Client: The site I'm looking at on an ImmA/IrrE family metallo-endopeptidase has an aspartate sitting on a helix close to two arginines, with threonine-bearing strands nearby. My binder is a nanobody.

The target sequence is: MPERDLRIDRRMTYGDLRRYADTLDVTVCSDRLPAGVNGVYDEQTKTIVIDRSLRYTQKRCTLVHELVHWSYFDSSCVGLASTKAETRTRRLTARTLVPGKYLDMLGSEYDGEPALIANELNVTVGVLEDYWRLVYSRSD

The starting design is: QVQLVESGGGLVQAEGSLRLSCLVSGDVFSEYPVGWYRQAPGKQREFVARINMRGSTLYADSVRGRFTISKDNSKKTLYLQMGSLQPEDTAVYYCRLISGRGYWGQGTQVTVSS

A model of the two together, with the target as the first chain:
Amino acid sequence: MPERDLRIDRRMTYGDLRRYADTLDVTVCSDRLPAGVNGVYDEQTKTIVIDRSLRYTQKRCTLVHELVHWSYFDSSCVGLASTKAETRTRRLTARTLVPGKYLDMLGSEYDGEPALIANELNVTVGVLEDYWRLVYSRSD
Amino acid sequence: QVQLVESGGGLVQAEGSLRLSCLVSGDVFSEYPVGWYRQAPGKQREFVARINMRGSTLYADSVRGRFTISKDNSKKTLYLQMGSLQPEDTAVYYCRLISGRGYWGQGTQVTVSS
Repeated sequence: MPERDLRIDRRMTYGDLRRYADTLDVTVCSDRLPAGVNGVYDEQTKTIVIDRSLRYTQKRCTLVHELVHWSYFDSSCVGLASTKAETRTRRLTARTLVPGKYLDMLGSEYDGEPALIANELNVTVGVLEDYWRLVYSRSD
Repeated sequence: QVQLVESGGGLVQAEGSLRLSCLVSGDVFSEYPVGWYRQAPGKQREFVARINMRGSTLYADSVRGRFTISKDNSKKTLYLQMGSLQPEDTAVYYCRLISGRGYWGQGTQVTVSS
């Protein structure tokens, strides 16, 4: 079975990511999703849906998150396997979008304020927090 | 309300051709990717092909080179030209407007006899 490889540069805009996704075995669309749901991936239909109401930073982070699910053939089934897949996906999303070796400098520059650092990196605060919890803590 | 109506299915001998059409009601046809899926008895529905708003096409490996997807925005119609048909292509073919709600047609039967 062919492996699904992702080549994402952390500086790609949401538009860049949408154009990149056109080259992949997946279909991306925008639509209204239930409250609290930013995006979904469905392996059966190979479809990513991004909530239409999100700001562009949110859309960017969400699309990377769903592409990681696509790259691992993740199903929409629930359970322990779904929890591990989601944790892996959040870790990989954060590793992709956050430049780890510059975080100490950014923390010093912005006096440790998560919102200011996240804004500088064009990521959500959630993605930045995932980096600290899931990526940084493991590389110490 | 979005409705999708497939047509063009039927019985055909192996190596034959069929052209499926899907008429999409509503003003949303050009705003979403549109595509074809199929379901054989006892199997899960599988992706066949789609065309997105930028005109980019994607085909399942099993149909690449044999099937051609196209659309006409002015007629709000999606097409699937199926060539070199084999018995394994036998299925109900579904038209889909690819959105969060997943609008589907009721399907059209394609049967390929050996």

Consultant: All structures and outcomes here are computer predictions, not measurements. Numbering runs sequentially along each chain, without antibody conventions. Each round is compared with the working design, the best so far.

Client: Does L58Q tighten or loosen the modelled complex?

Consultant: It loosens it greatly. Binder L58, in CDR2, rests against target D25, and with glutamine no reliable binding pose emerges. Leucine's nonpolar surface may suit this spot better than an amide.

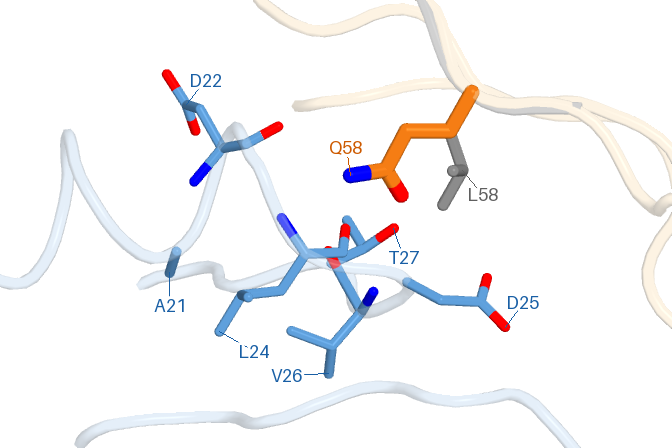
L58Q overlaid on the earlier pose near target D25, with the old side chain gray, the new one orange and target residues blue. Throughout, dashed lines are the polar contacts of just the one model drawn; the description keeps to bonds found in a majority of the models.

Client: Does R54D/S99G improve binding?

Consultant: No, predicted binding falls sharply. Binder R54, in CDR2, forms a salt bridge with target D22, despite lying near the positive target R18. Binder S99, in CDR3, only grazes the target. The variant has no dependable pose. An aspartate facing D22 plausibly repels it, but the two mutations can't be separated.

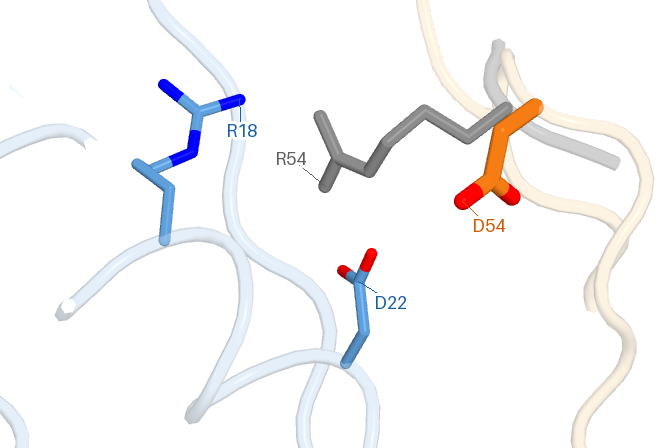
R54D overlaid on the earlier pose, with target R18 and D22.

Client: If I order G100S, should I expect better or worse binding?

Consultant: Much worse. The backbone of binder G100, in CDR3, hydrogen-bonds to target D31, and the serine version finds no convincing placement. That backbone contact alone doesn't explain why.

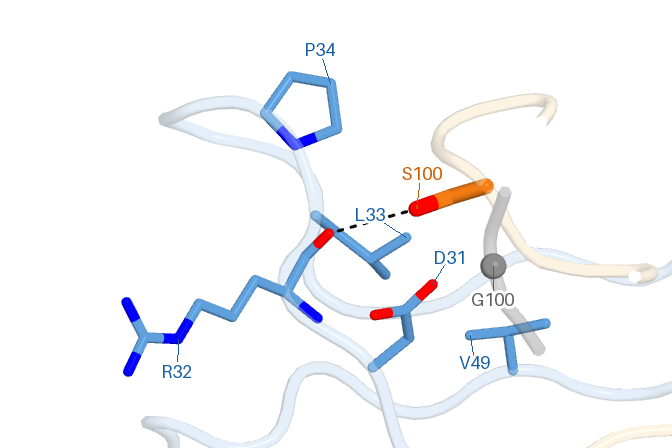
G100S near target D31, R32 and L33.

Client: Is the complex tighter or looser with R101G?

Consultant: Tighter in the model, so this becomes the working design. Binder position 101, in CDR3, just brushes target D31 before and after, so its contacts don't explain the gain. Glycine may let the loop settle differently, and several contacts elsewhere do differ in this design.

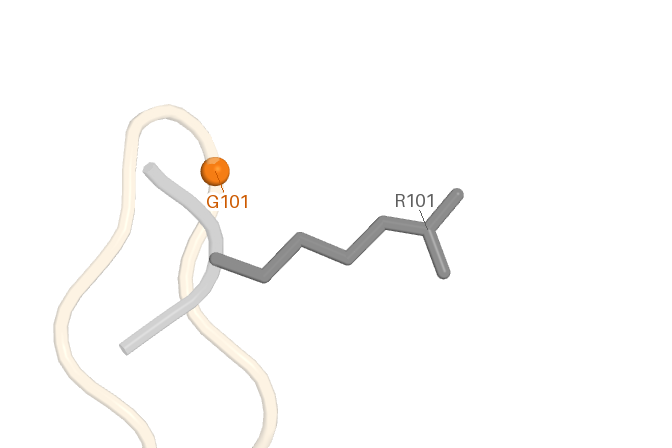
R101G, with no target residue close enough to be drawn.

Client: Is I98Y an improvement on that?

Consultant: No, computed binding declines steeply. Binder I98, in CDR3, currently leans on target T45, and tyrosine leaves no trustworthy pose. The ring may be hard to accommodate with the loop as it stands.

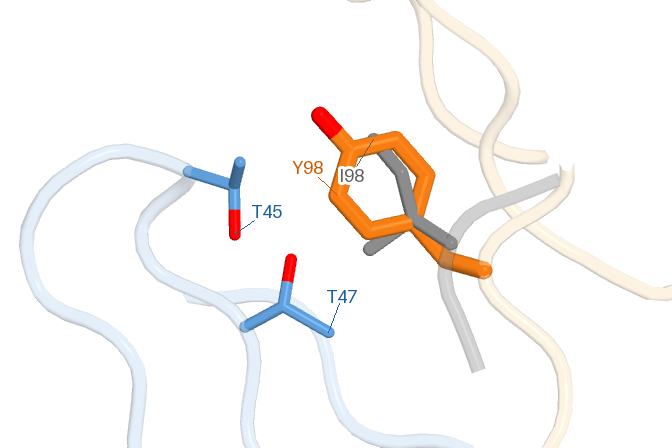
I98Y overlaid on the earlier pose, with target T45 and T47.

Client: Would R50Y/M53Q bind better or worse?

Consultant: Far worse, by prediction. In the binder's CDR2, R50 hydrogen-bonds to the backbone of target T45, and M53 lies against target T27. The variant can't be placed reliably, and losing either contact could be responsible.

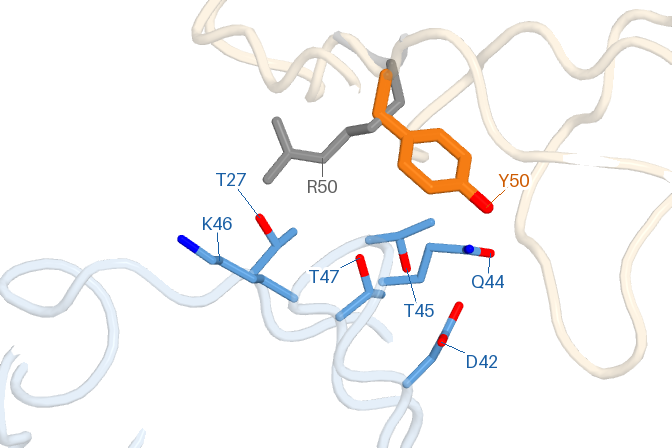
R50Y overlaid on the earlier pose, near target T27 and T45.

Client: What does R96L do to the complex?

Consultant: It loosens the modelled complex drastically, leaving no credible pose. Binder R96, in CDR3, has only marginal contact with target D42 here. Its positive charge may matter near that acid, though the contact says little.

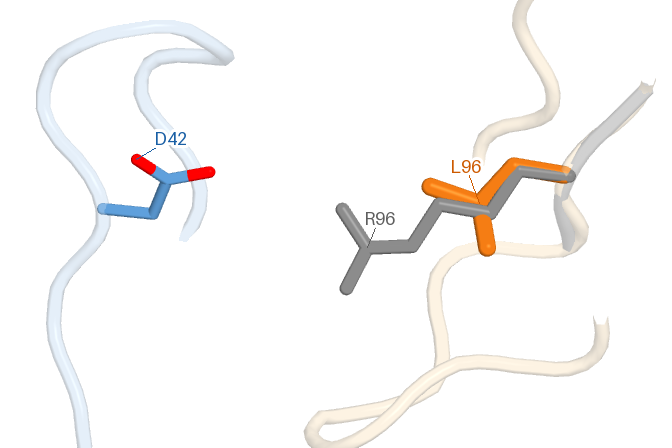
R96L overlaid on the earlier pose, with target D42.

Client: Does binding improve with L58Y/G101F?

Consultant: No, it is predicted to drop a long way. Binder L58 now sits against target T45 and K46, while binder G101 skims target D31. With both rings added, the pose is uncertain. Bulk at either position could be the cause.

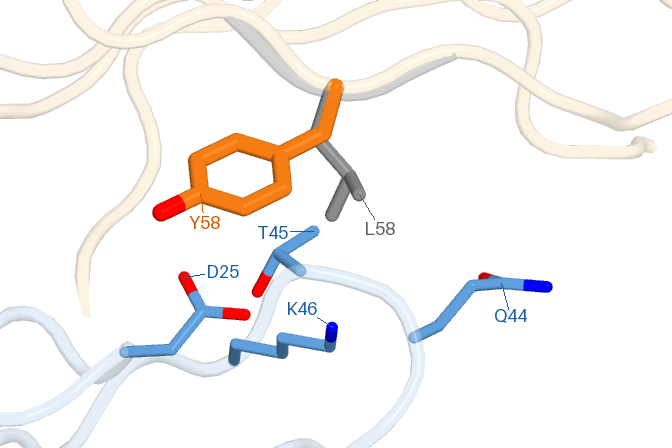
L58Y overlaid on the earlier pose, near target T45 and K46.

Client: I'm considering Y32W/R54Y. Better or worse?

Consultant: Much worse in the model, with no settled pose. Binder Y32, in CDR1, touches target C29 and D31 and hydrogen-bonds to target R52 and the S30 backbone. Binder R54 is only at the fringe of target D22 in this design. The pair removes a well-placed hydroxyl and a charge, and either could matter.

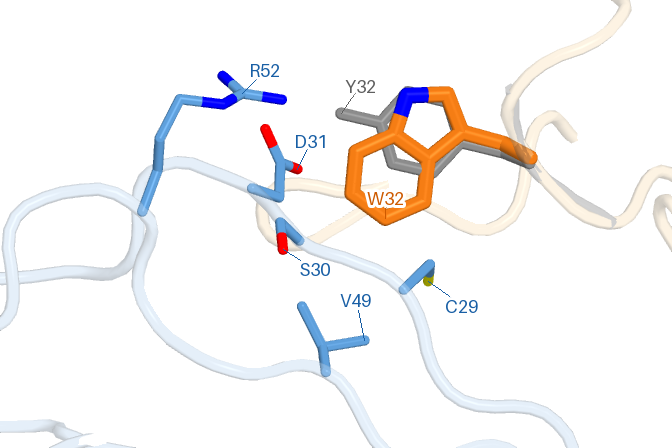
Y32W overlaid on the earlier pose, with target C29, S30, D31 and R52.

Client: Does R96N tighten things or loosen them?

Consultant: It loosens the predicted complex severely. Binder R96's slight contact with target D42 gives way to an unreliable pose. Since both nonpolar leucine and polar asparagine fare badly, I infer that arginine's charge or reach matters.

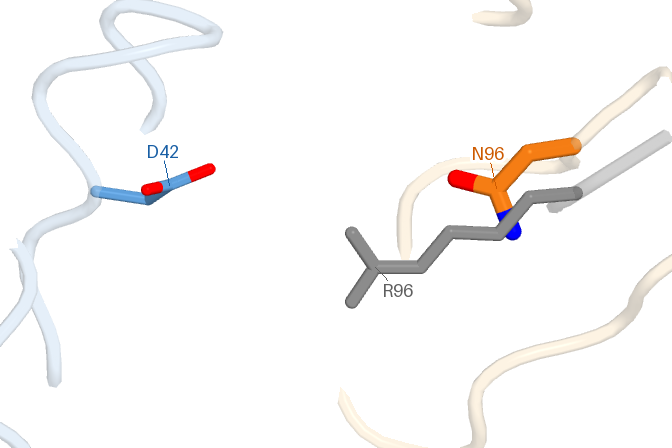
R96N with target D42.

Client: Does I98Y/G100A improve on the working design?

Consultant: Yes, predicted binding improves, and both mutations carry forward. The pose shifts. Where binder I98 met target T45, Y98 lies across target T27 and T47, whose methyl groups suit an aromatic face. Binder A100 keeps the backbone hydrogen bond to target D31 and also nestles against it.

Elsewhere, binder P33 gains contact with target C29, binder Y37 hydrogen-bonds to the target T45 backbone, and binder R50 hydrogen-bonds to target T27. Binder Y32 loses target C29 and S30, and binder F47 leaves target T45. I98Y alone fares badly, so it seems to need the alanine. G100A alone is untested.

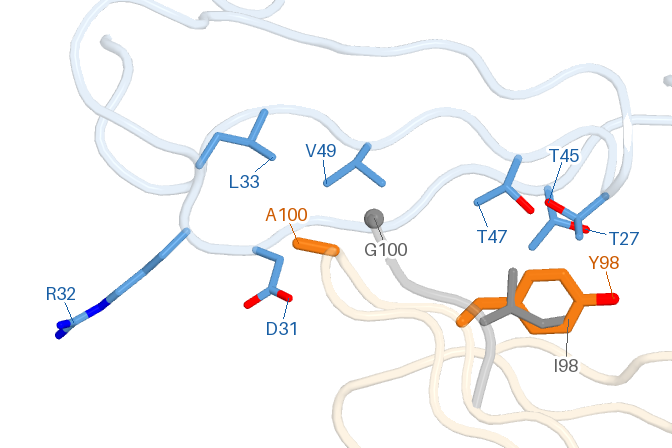
I98Y/G100A with the old binder overlaid on the new pose, near target T27, D31, T45 and T47.

Client: Should I expect better or worse binding from R54K?

Consultant: Far worse. In this pose binder R54 again forms its salt bridge with target D22. Lysine keeps the charge but yields no secure pose, suggesting that arginine's reach and forked hydrogen-bonding tip count too.

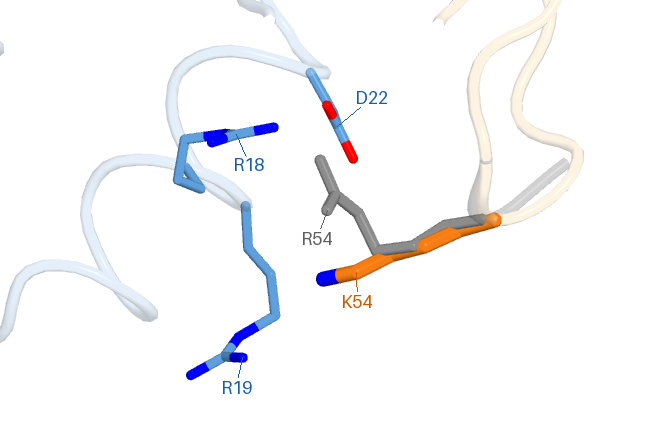
R54K overlaid on the earlier pose, with target R18, R19 and D22.

Client: Does M53E make the complex tighter or looser?

Consultant: Tighter, as modelled, and it joins the working design. Binder M53 hardly reaches target R18, whereas E53 forms a salt bridge with it. That probably outweighs the lost contact between binder L58 and target D25. CDR2 now offers an acid to the helix's R18 and a base to its D22.

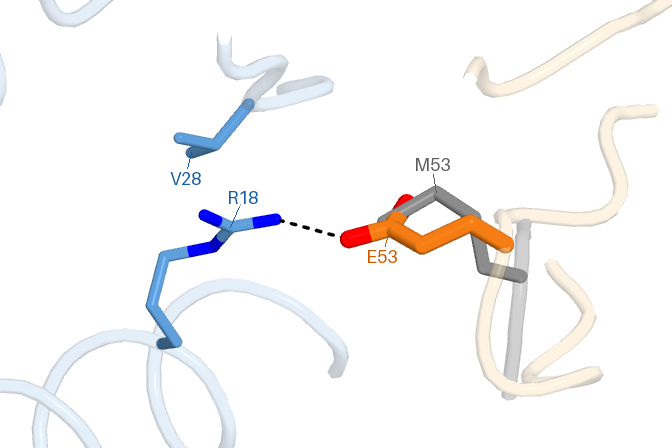
M53E with target R18 and V28.

Client: Is binding improved by R54N?

Consultant: No, the prediction is much poorer, with no clear pose. Asparagine removes binder R54's like-charge clash with target R18, but also its salt bridge to target D22. The bridge seems to matter more.

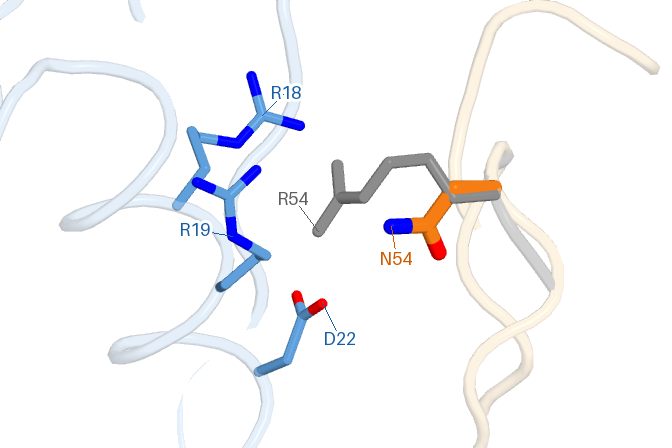
R54N overlaid on the earlier pose, with target R18, R19 and D22.

Client: Would an S99W variant bind better or worse?

Consultant: Far worse, computationally, though it still has a pose. Binder S99 grazes target C29, D31 and V49, while tryptophan grazes only D31. Binder Y32 loses its hydrogen bond and packing with target D31, and binder R96 leaves target T45. New contacts from binder Y37, L58 and G101 apparently don't compensate. The ring seems to disturb its neighbors while adding little itself.

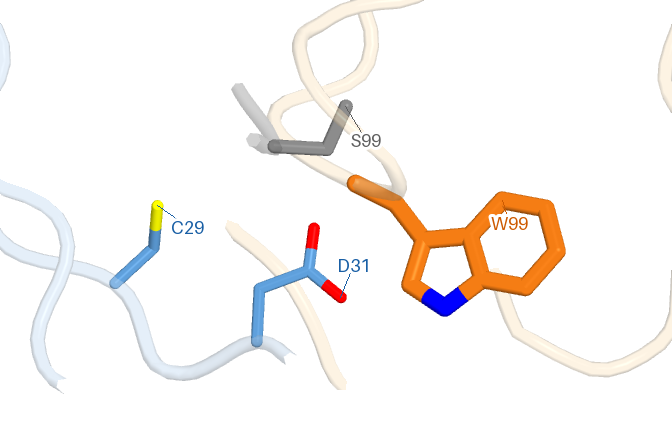
S99W with target C29 and D31.

Client: Does N52D tighten or loosen the interface?

Consultant: It loosens it greatly in the model, and the pose becomes doubtful. Binder N52, in CDR2, hydrogen-bonds to target D22. Aspartate has nearly the same shape, but likely trades a hydrogen-bond donor for repulsion.

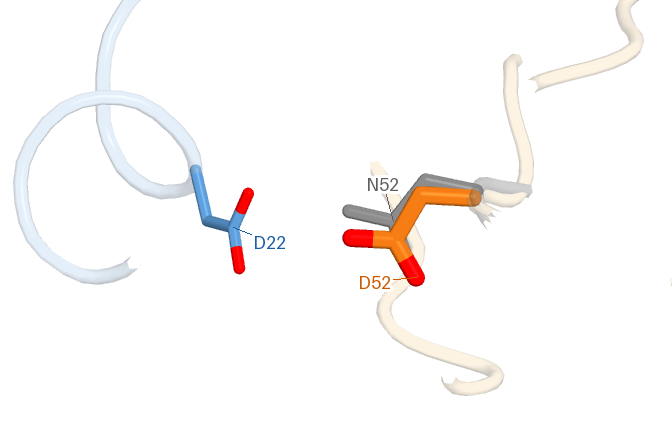
N52D overlaid on the earlier pose, with target D22.

Client: Does P33Y/L58V bring an improvement?

Consultant: No, expected binding falls heavily. Binder P33, in CDR1, fits against target T27 and C29, while binder L58 only skirts target L24, D25 and V26. No firm pose results. Tyrosine may crowd the strand, but valine could contribute.

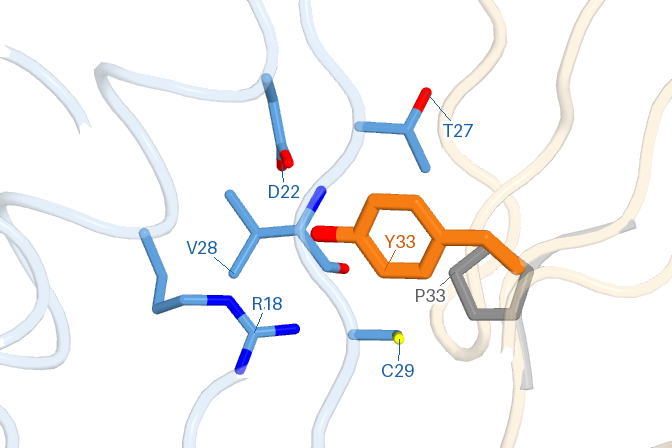
P33Y overlaid on the earlier pose, near target T27 and C29.

Client: Would E53P/Y98I be better or worse to order?

Consultant: Much worse, according to the prediction. It removes binder E53's salt bridge with target R18 and binder Y98's ring from target T27 and T47, and no reliable pose remains. Proline may also constrain CDR2, but the effects can't be separated.

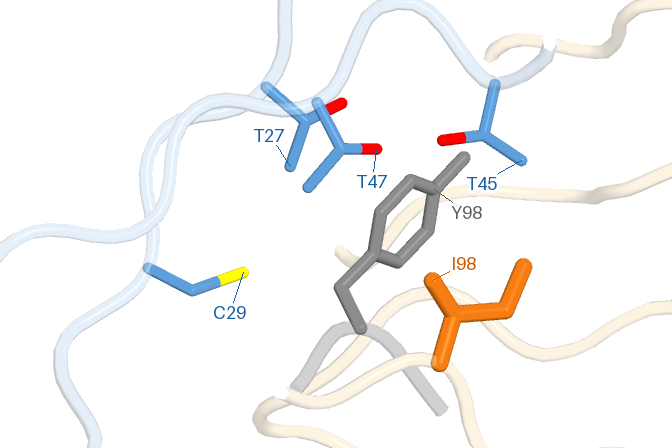
Y98I with target T27, C29, T45 and T47.

Client: Which design comes out best overall?

Consultant: The one carrying M53E/I98Y/G100A/R101G. It is predicted to bind far better than the start, with a confidently modelled interface.

Its sequence is: QVQLVESGGGLVQAEGSLRLSCLVSGDVFSEYPVGWYRQAPGKQREFVARINERGSTLYADSVRGRFTISKDNSKKTLYLQMGSLQPEDTAVYYCRLYSAGGYWGQGTQVTVSS

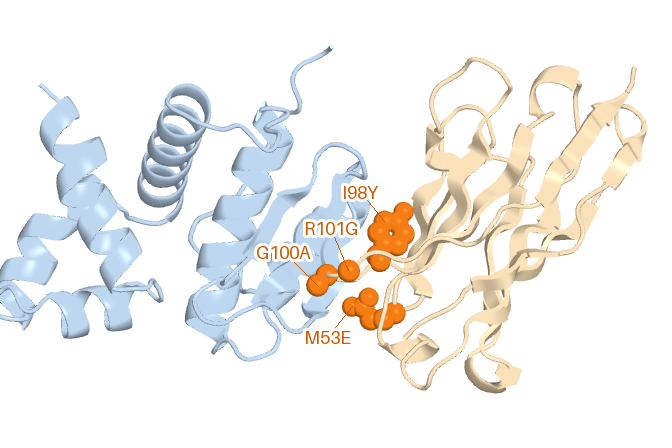
The final complex, with the target pale blue, the binder pale orange and side chains that differ from the start as orange spheres.

Client: So what does this target want from a binder?

Consultant: At the helix, the predictions favor complementary polar groups in CDR2: binder E53 for target R18, and binder R54 and the donor N52 for target D22, with binder S56 alongside.

Along the strands, they favor binder Y98 over target T27 and T47, paired with a small A100 at target D31 and glycine at binder 101. Binder Y32 also holds target D31, compact P33 fits target T27 and C29, R50 hydrogen-bonds to target T27, and Y37 and R96 meet target T45.

They disfavor an acid facing target D22 and replacing binder R54, even with lysine. Binder R96 and L58 are also best kept, even where their contacts look slight. Avoid tryptophan at binder 99, serine at 100, and tyrosine at 98 without its accompanying alanine.